Mutating a minibinder against a phage portal protein

The target was a phage portal protein from Lactobacillus gallinarum.

Target sequence: MAEDISAFLKKNVEDVIKVKEVNIKRFNKPFKIKSLTEDEVTNLRKIATVKTVNRRTGQTTTSTDDDRFSSLIVAKSVVYPDLDNAELQTDYGTPGDPEKLLGKMLRPGEYNKLAEAVMEASDLGESTDDLVEKTKN

Starting binder sequence: SDAEIDMLIAFGKRILRARGQDVDERSLARLIRRIERADRATGGRNEELRRVLRRLRRFLRELERRQQ

The two are predicted to dock like this:
Amino acid sequence: MAEDISAFLKKNVEDVIKVKEVNIKRFNKPFKIKSLTEDEVTNLRKIATVKTVNRRTGQTTTSTDDDRFSSLIVAKSVVYPDLDNAELQTDYGTPGDPEKLLGKMLRPGEYNKLAEAVMEASDLGESTDDLVEKTKN
Amino acid sequence: SDAEIDMLIAFGKRILRARGQDVDERSLARLIRRIERADRATGGRNEELRRVLRRLRRFLRELERRQQ
Repeated sequence: MAEDISAFLKKNVEDVIKVKEVNIKRFNKPFKIKSLTEDEVTNLRKIATVKTVNRRTGQTTTSTDDDRFSSLIVAKSVVYPDLDNAELQTDYGTPGDPEKLLGKMLRPGEYNKLAEAVMEASDLGESTDDLVEKTKN
Repeated sequence: SDAEIDMLIAFGKRILRARGQDVDERSLARLIRRIERADRATGGRNEELRRVLRRLRRFLRELERRQQ
């Protein structure tokens, strides 16, 4: 059953989510991606953050695993196909791993096309400064 | 925003890592323009973004040369 969310979408359409179709020739149906909110991107960055301890000095540093971060962003943005679908994950041999699934489904150029669409949907050039105080960003 | 800049850096580095593969020249050019816009918005203060931008520009020139 398709859920009728029209009334819900009308209340929130202007605020939040853009959905975009991306055609990748090898597939019979387009991918659909959504824009990510600032909070979603920030949370994915935290997930991709690695703490490293310098064994000589005992100092702790943190850094972002950029490959992991980019993979998480693209995987989070894909709303169709459902990357959490167990049949799809099993078919590509990646149970429980939607970001690895996407990497196995797509060639590098196709992946980049999808990533570009995610950046476009997120409206990066029009993002406000997130006026939640510059010091808190 | 910082999150958007982090995204641009991450995608830029991913493309640089894949430069020996099938990279679409037009998509690379579009990414470079987005990074240039972000670089202007930061007033040139994000050194990592500037390094990625410089490397991507060099890569684009290499791709353009191979097309000829």

All structures and binding effects described here were predicted by computation, and none was measured.

1. The binder variant with Met7→Phe and Arg14→Glu was predicted to bind less tightly than the starting design. In the binder's first helix, Met7 had rested against target Val41, Ile73 and Leu124, while Arg14 hydrogen-bonded to target Ser70, Ser71 and the Asp67 backbone. The variant could not be placed reliably. Putting a carboxylate near the acidic Asp67 may have hurt, but the bulkier ring could also have been responsible.

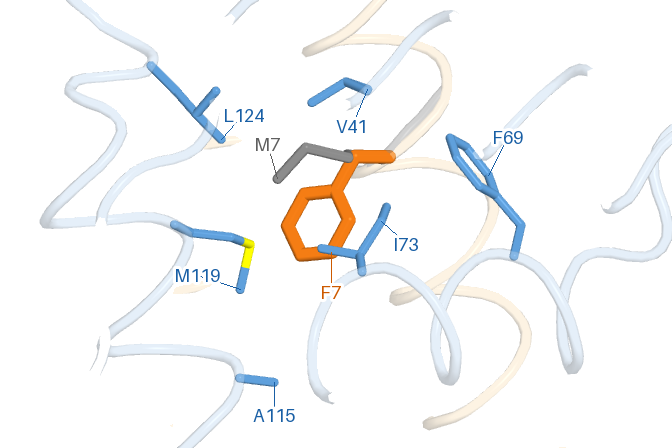
Met7→Phe laid onto the parent's pose near target Val41, Ile73 and Leu124, with the old side chain gray, the new one orange and target residues blue. Only one of the repeated predictions is pictured each time, with dashes for its possible hydrogen bonds; only those that persist from model to model count as bonds in the text.

2. The binder was altered by Phe11→Lys, and its predicted grip loosened. Phe11 had sat among target Ser70, Ile73, Val74, Ala115 and Met119, a largely hydrophobic patch. No dependable pose emerged with lysine, probably because burying a charge there was costly and the ring's packing was gone.

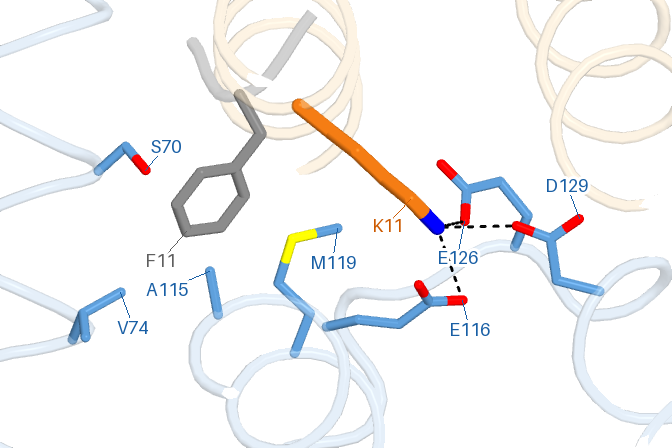
Phe11→Lys among target Ser70, Val74, Ala115 and Met119.

3. With Asp6→Pro and Glu48→Ala, the target was expected to be held about equally tightly, so the parent stayed. Proline gave up a salt bridge to target Arg45 and touched target Asp66 and Phe69 in a shifted pose. In the binder's third helix, alanine removed a negative charge close to that same Asp66. A loss and a gain may have cancelled, though neither mutation was tried alone.

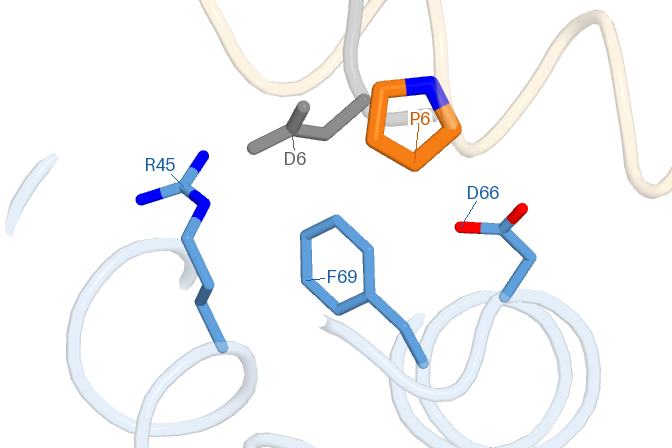
Asp6→Pro beside target Arg45, Asp66 and Phe69.

4. For Ser1→Asn, Glu4→Leu and Gln21→Met, the computed effect on binding was unfavorable. In the parent, Ser1 hydrogen-bonded to target Glu38, Glu4 lay against target Leu124, and the loop residue Gln21 grazed target Pro108. The variant's placement was too uncertain for contacts to show which mutation mattered.

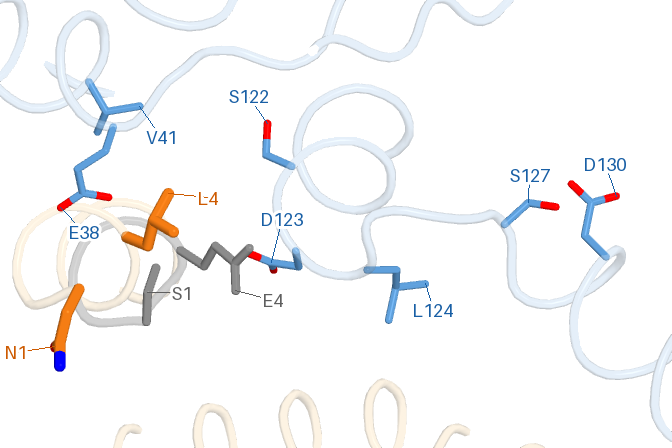
Glu4→Leu and Ser1→Asn with target Glu38, Val41, Asp123 and Leu124.

5. What Glu4→Ala produced was tighter predicted binding, and this variant became the parent. Alanine still touched target Leu124, but the pose shifted. Binder Ala3 gained packing and a backbone hydrogen bond with target Glu38, while binder Ala10 left target Asp66. Removing a carboxylate near an acidic surface may have helped. Since leucine also removed it in step 4, small size may have mattered too, although the accompanying mutations clouded that comparison.

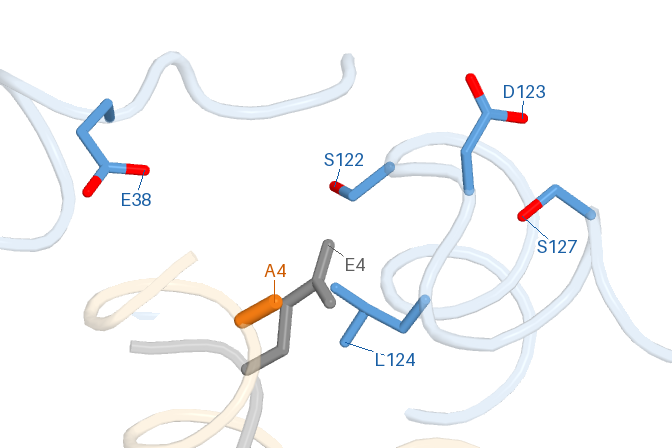
Glu4→Ala near target Glu38, Asp123 and Leu124.

6. The Ala10→His variant was predicted to bind far less tightly than the new parent. Ala10, midway along the first helix, had been tucked against target Phe69, and histidine left no trustworthy pose. The likely reason was that a space suited to a methyl group could not take an imidazole ring.

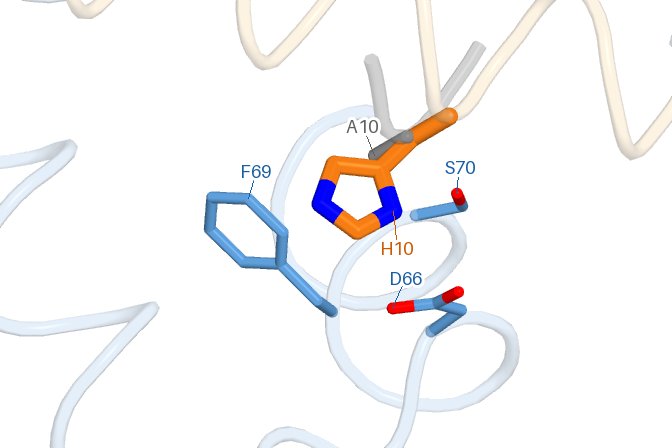
Ala10→His beside target Asp66, Phe69 and Ser70.

7. The next step introduced Asp2→Gln, which left the modelled grip about as it was and was not carried forward. Asp2 had only brushed target Glu38, and glutamine found no lasting partner, as might be expected at the interface's edge. Elsewhere, binder Arg34 gained a salt bridge to target Glu120, while binder Arg37 lost a hydrogen bond to the target's Gly125 backbone.

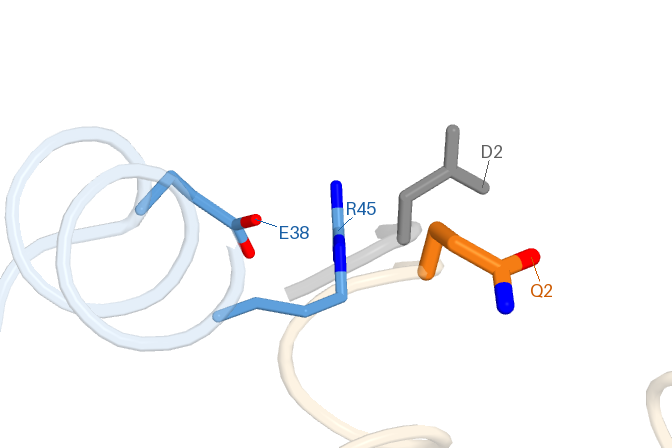
Asp2→Gln with target Glu38 and Arg45.

8. With Ala3→Thr, Leu8→Phe and Ile15→Leu in the first helix, the target was expected to be held more weakly. Thr3 hydrogen-bonded to target Glu38, Phe8 reached target Met119 as well as Leu124, and Leu15 met target Asn112. However, binder Ser1 lost its hydrogen bond to Glu38, and binder Arg17 its packing against target Asp67. Those losses may have outweighed the added contacts, but no single mutation could be blamed.

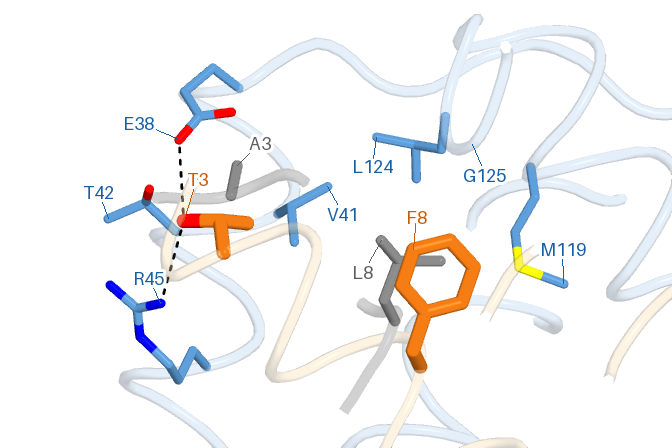
Ala3→Thr and Leu8→Phe with target Glu38, Val41, Met119 and Leu124.

9. For Asp2→Arg, Arg34→Trp and Leu63→Met, the predicted effect on binding was roughly neutral, and the parent was retained. On the second helix, Trp34 spread over target Glu116, Met119, Glu120 and Leu124 but lacked arginine's hydrogen bond to the Leu124 backbone. Arg2 brought a positive charge near target Arg45, possibly offsetting any benefit. Binder position 63 had no steady contact before or after.

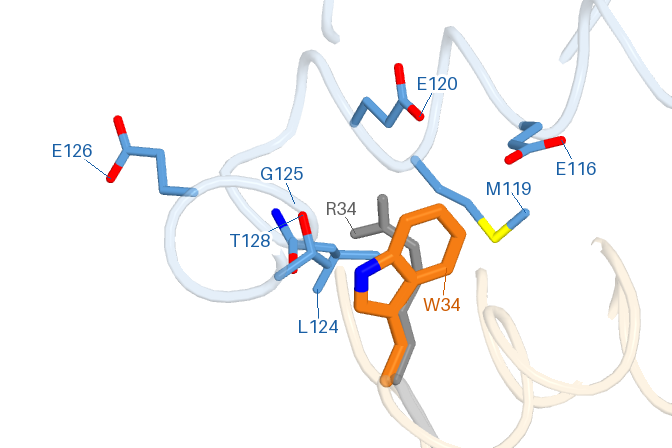
Arg34→Trp near target Glu116, Met119, Glu120 and Leu124.

10. What Gln21→Arg, Leu31→Phe and Arg34→Tyr produced was weaker computed binding. Arg21 found no stable partner, and Phe31 simply kept leucine's contact with target Met119. Tyr34 touched target Leu124 but gave up the hydrogen bond to its backbone and the packing against target Met119 and Glu120. Binder Arg37 also lost its bond to target Gly125, suggesting that the second helix sat less well with both rings.

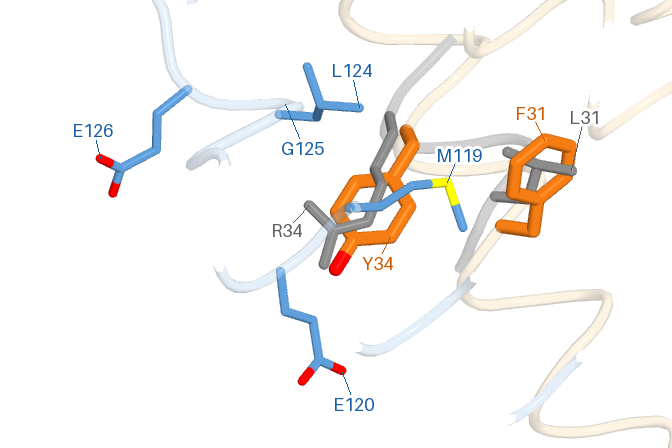
Arg34→Tyr and Leu31→Phe beside target Met119, Glu120 and Leu124.

11. The variant combining Ala10→Glu, Lys13→Arg and Arg14→Lys was predicted to bind far less tightly than the parent, and it had no reliable pose. Lys13 had formed a salt bridge with target Asp66, and Arg14 had engaged target Ser70 and Tyr111. Both replacements kept the charge but changed the hydrogen-bonding geometry. Glu10 added bulk and negative charge near Asp66, making it a plausible but unproven culprit in light of step 6.

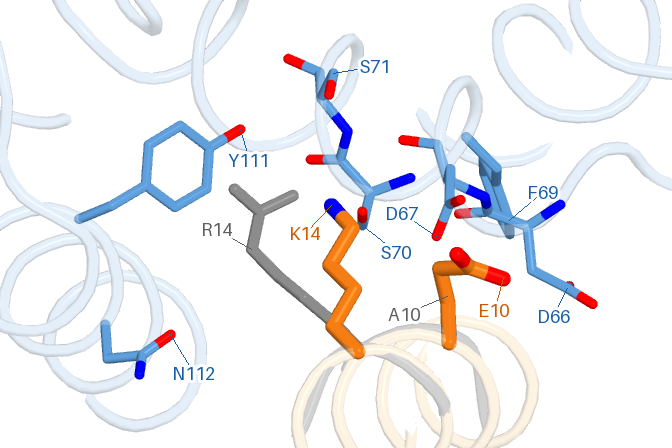
Arg14→Lys and Ala10→Glu laid onto the parent's pose, with target Asp66, Phe69, Ser70 and Tyr111.

12. The binder was altered by Leu8→Phe, Arg30→Lys and Arg34→Leu. Its predicted grip tightened, and all three passed into the new parent. Phe8 lay against target Met119, whereas leucine had touched target Leu124. Lys30 moved the salt bridge from target Glu116 to Glu120, and Leu34 kept the packing against target Met119 and Glu120. A more hydrophobic cover around Met119 may explain the gain, though Phe8 had also appeared in the losing combination of step 8.

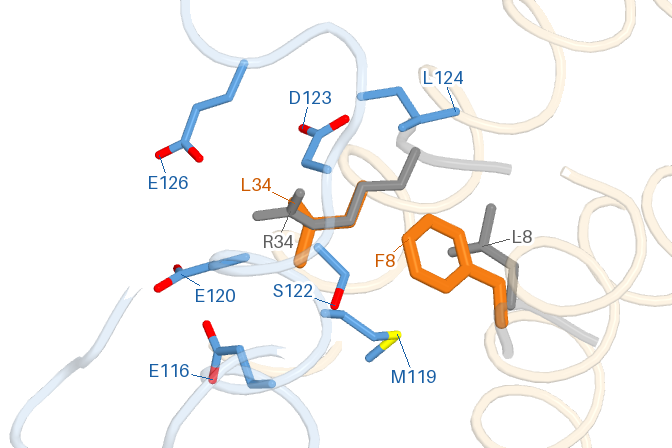
Arg34→Leu and Leu8→Phe around target Met119, Glu120 and Leu124.

13. With Asp6→Ser and Arg37→Glu, the target was expected to be held more weakly. Ser6 replaced the salt bridge to target Arg45 with a hydrogen bond. Arg37 had paired with target Asp129, whereas Glu37 only skimmed the surface around target Glu126. The loss of charge pairing at either site could account for the result.

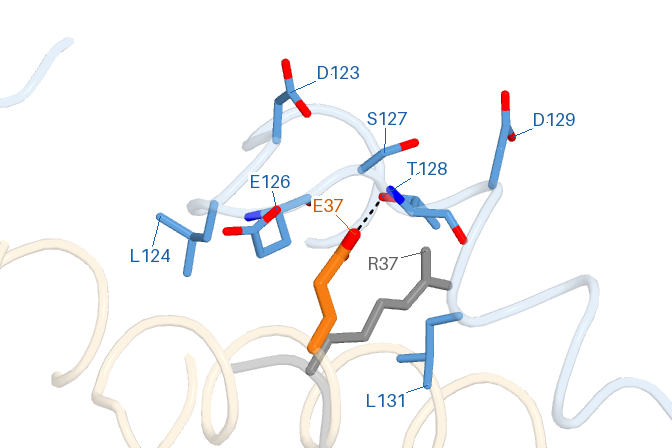
Arg37→Glu near target Leu124, Glu126 and Asp129.

14. For Asp2→Gln, tried again on the current parent, the computed effect on binding was unfavorable. The residue merely traded a faint contact with target Arg45 for one with target Glu38. Nearby, binder Ala3 moved from target Thr42 to Glu38, and binder Ala10 lost target Asp66. These rearrangements did not clearly explain why a mutation that was neutral in step 7 now hurt.

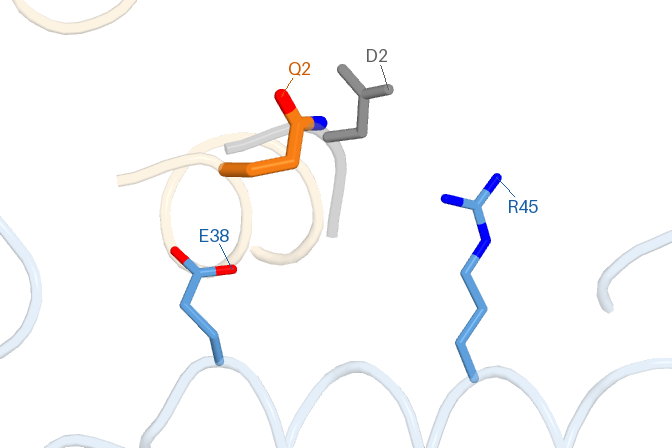
Asp2→Gln beside target Glu38 and Arg45.

15. What Ala18→Gln and Lys30→Arg produced was tighter predicted binding, and both were carried forward. Ala18 had made no steady contact, but the longer glutamine reached from the first helix to hydrogen-bond with target Asn112. The restored Arg30 paired with target Glu116 again, and binder Leu34 also gained contact with that glutamate. Either the new hydrogen bond or the relocated salt bridge could have supplied the gain.

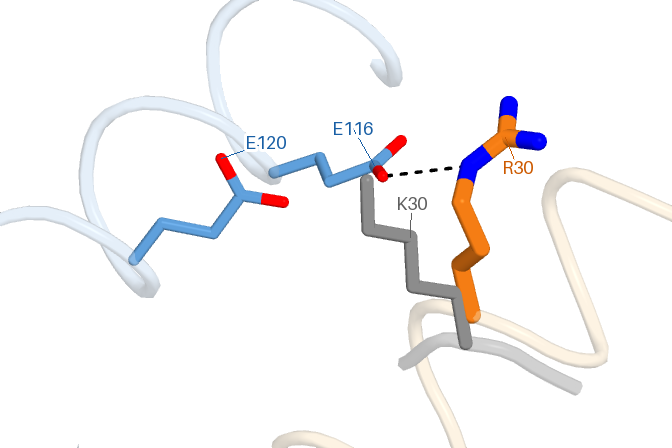
Lys30→Arg with target Glu116 and Glu120.

16. The Asp22→Tyr variant was predicted to bind less tightly than this parent. The aspartate, in a binder loop, had no lasting partner, while Tyr22 lay against target Pro108 and made a backbone hydrogen bond to target Asn112. However, binder Met7, Phe8 and Phe11 lost contact with target Phe69, Ser122 and Val118, respectively. The new grip at the edge seemed to come at the expense of the core.

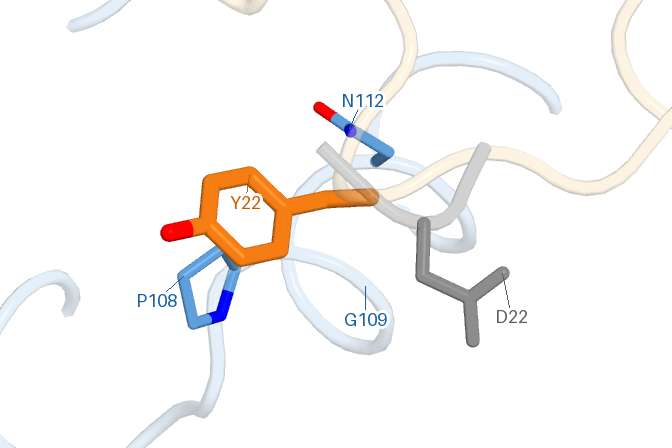
Asp22→Tyr near target Pro108, Gly109 and Asn112, with the parent laid onto the new pose.

17. The binder received Phe11→Leu and Arg40→Glu, and its modelled grip loosened. Leu11 kept target Ser70, Ile73 and Met119 but no longer reached target Val74, Ala115 or Val118. Glu40 lost arginine's slight contact with target Asp129. An underfilled hydrophobic patch would fit the preference for phenylalanine in step 2, although the charge reversal may have contributed.

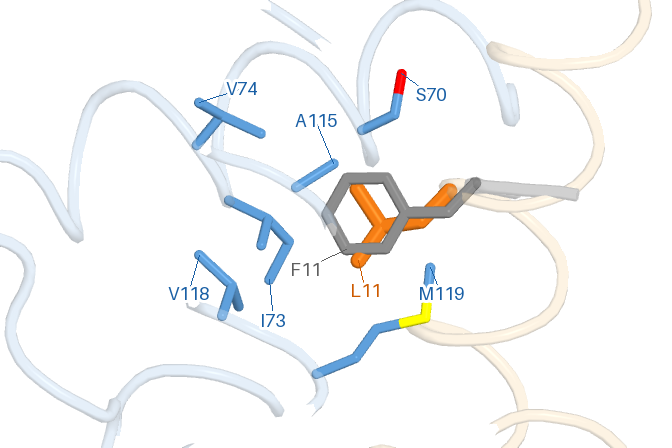
Phe11→Leu among target Ile73, Val74, Ala115, Val118 and Met119.

18. With Asp22→Tyr and Leu34→Phe together, the target was expected to be held more weakly. Tyr22 made the same contacts as in step 16, and binder Met7 again lost target Phe69. Phe34 kept target Met119 and Glu120 but exchanged target Glu116 for Asp123. The larger ring did not rescue the tyrosine variant, and its own effect remained unclear.

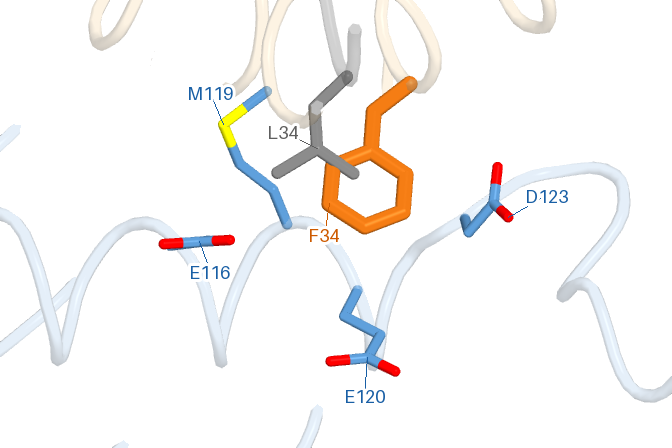
Leu34→Phe beside target Glu116, Met119, Glu120 and Asp123.

The best design overall came from step 15 and was predicted to bind far better than the start. It carried Glu4→Ala, Leu8→Phe, Ala18→Gln and Arg34→Leu, with position 30 back at its original arginine.

Final binder sequence: SDAAIDMFIAFGKRILRQRGQDVDERSLARLIRLIERADRATGGRNEELRRVLRRLRRFLRELERRQQ

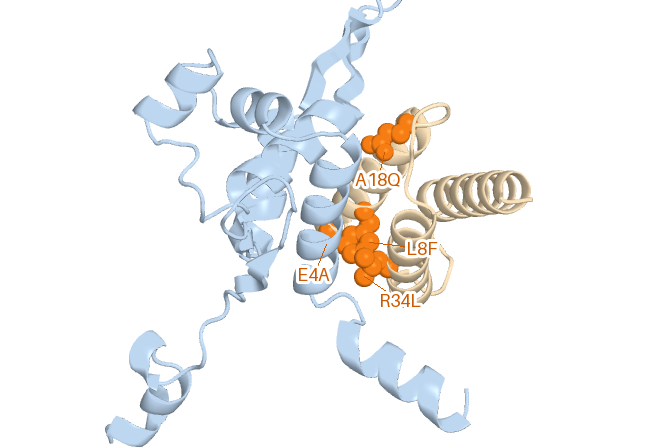
The final complex, with the target pale blue, the binder pale orange and side chains that differ from the start as orange spheres.

The predictions favored a hydrophobic center on the binder's first helix. Phe11 covered the patch around target Ile73, Val74, Ala115, Val118 and Met119, supported by binder Met7. Binder Phe8, together with Leu31 and Leu34 on the second helix, surrounded target Met119. Alanine was preferred at binder positions 4 and 10, each on the evidence of a single mutation.

Around that center, the predictions favored side chains that complemented a mostly acidic rim. Binder Lys13, Arg17 and Arg30 paired with target Asp66, Asp67 and Glu116, respectively, while binder Asp6 met the target's basic Arg45. Hydrogen bonds ran from binder Ser1 to target Glu38, Arg14 to target Ser70 and Ser71, Gln18 to target Asn112, and Arg37 to the target's Glu126 backbone.

The clearest things to avoid, by these predictions, were lysine at binder position 11, bulk at 10 and tyrosine at 22. Variants that shrank Phe11 or turned arginines near the acidic rim into glutamate also lost predicted affinity, though those changes were only tested in combinations. Extra contacts at the edge were not favored when they cost packing in the center.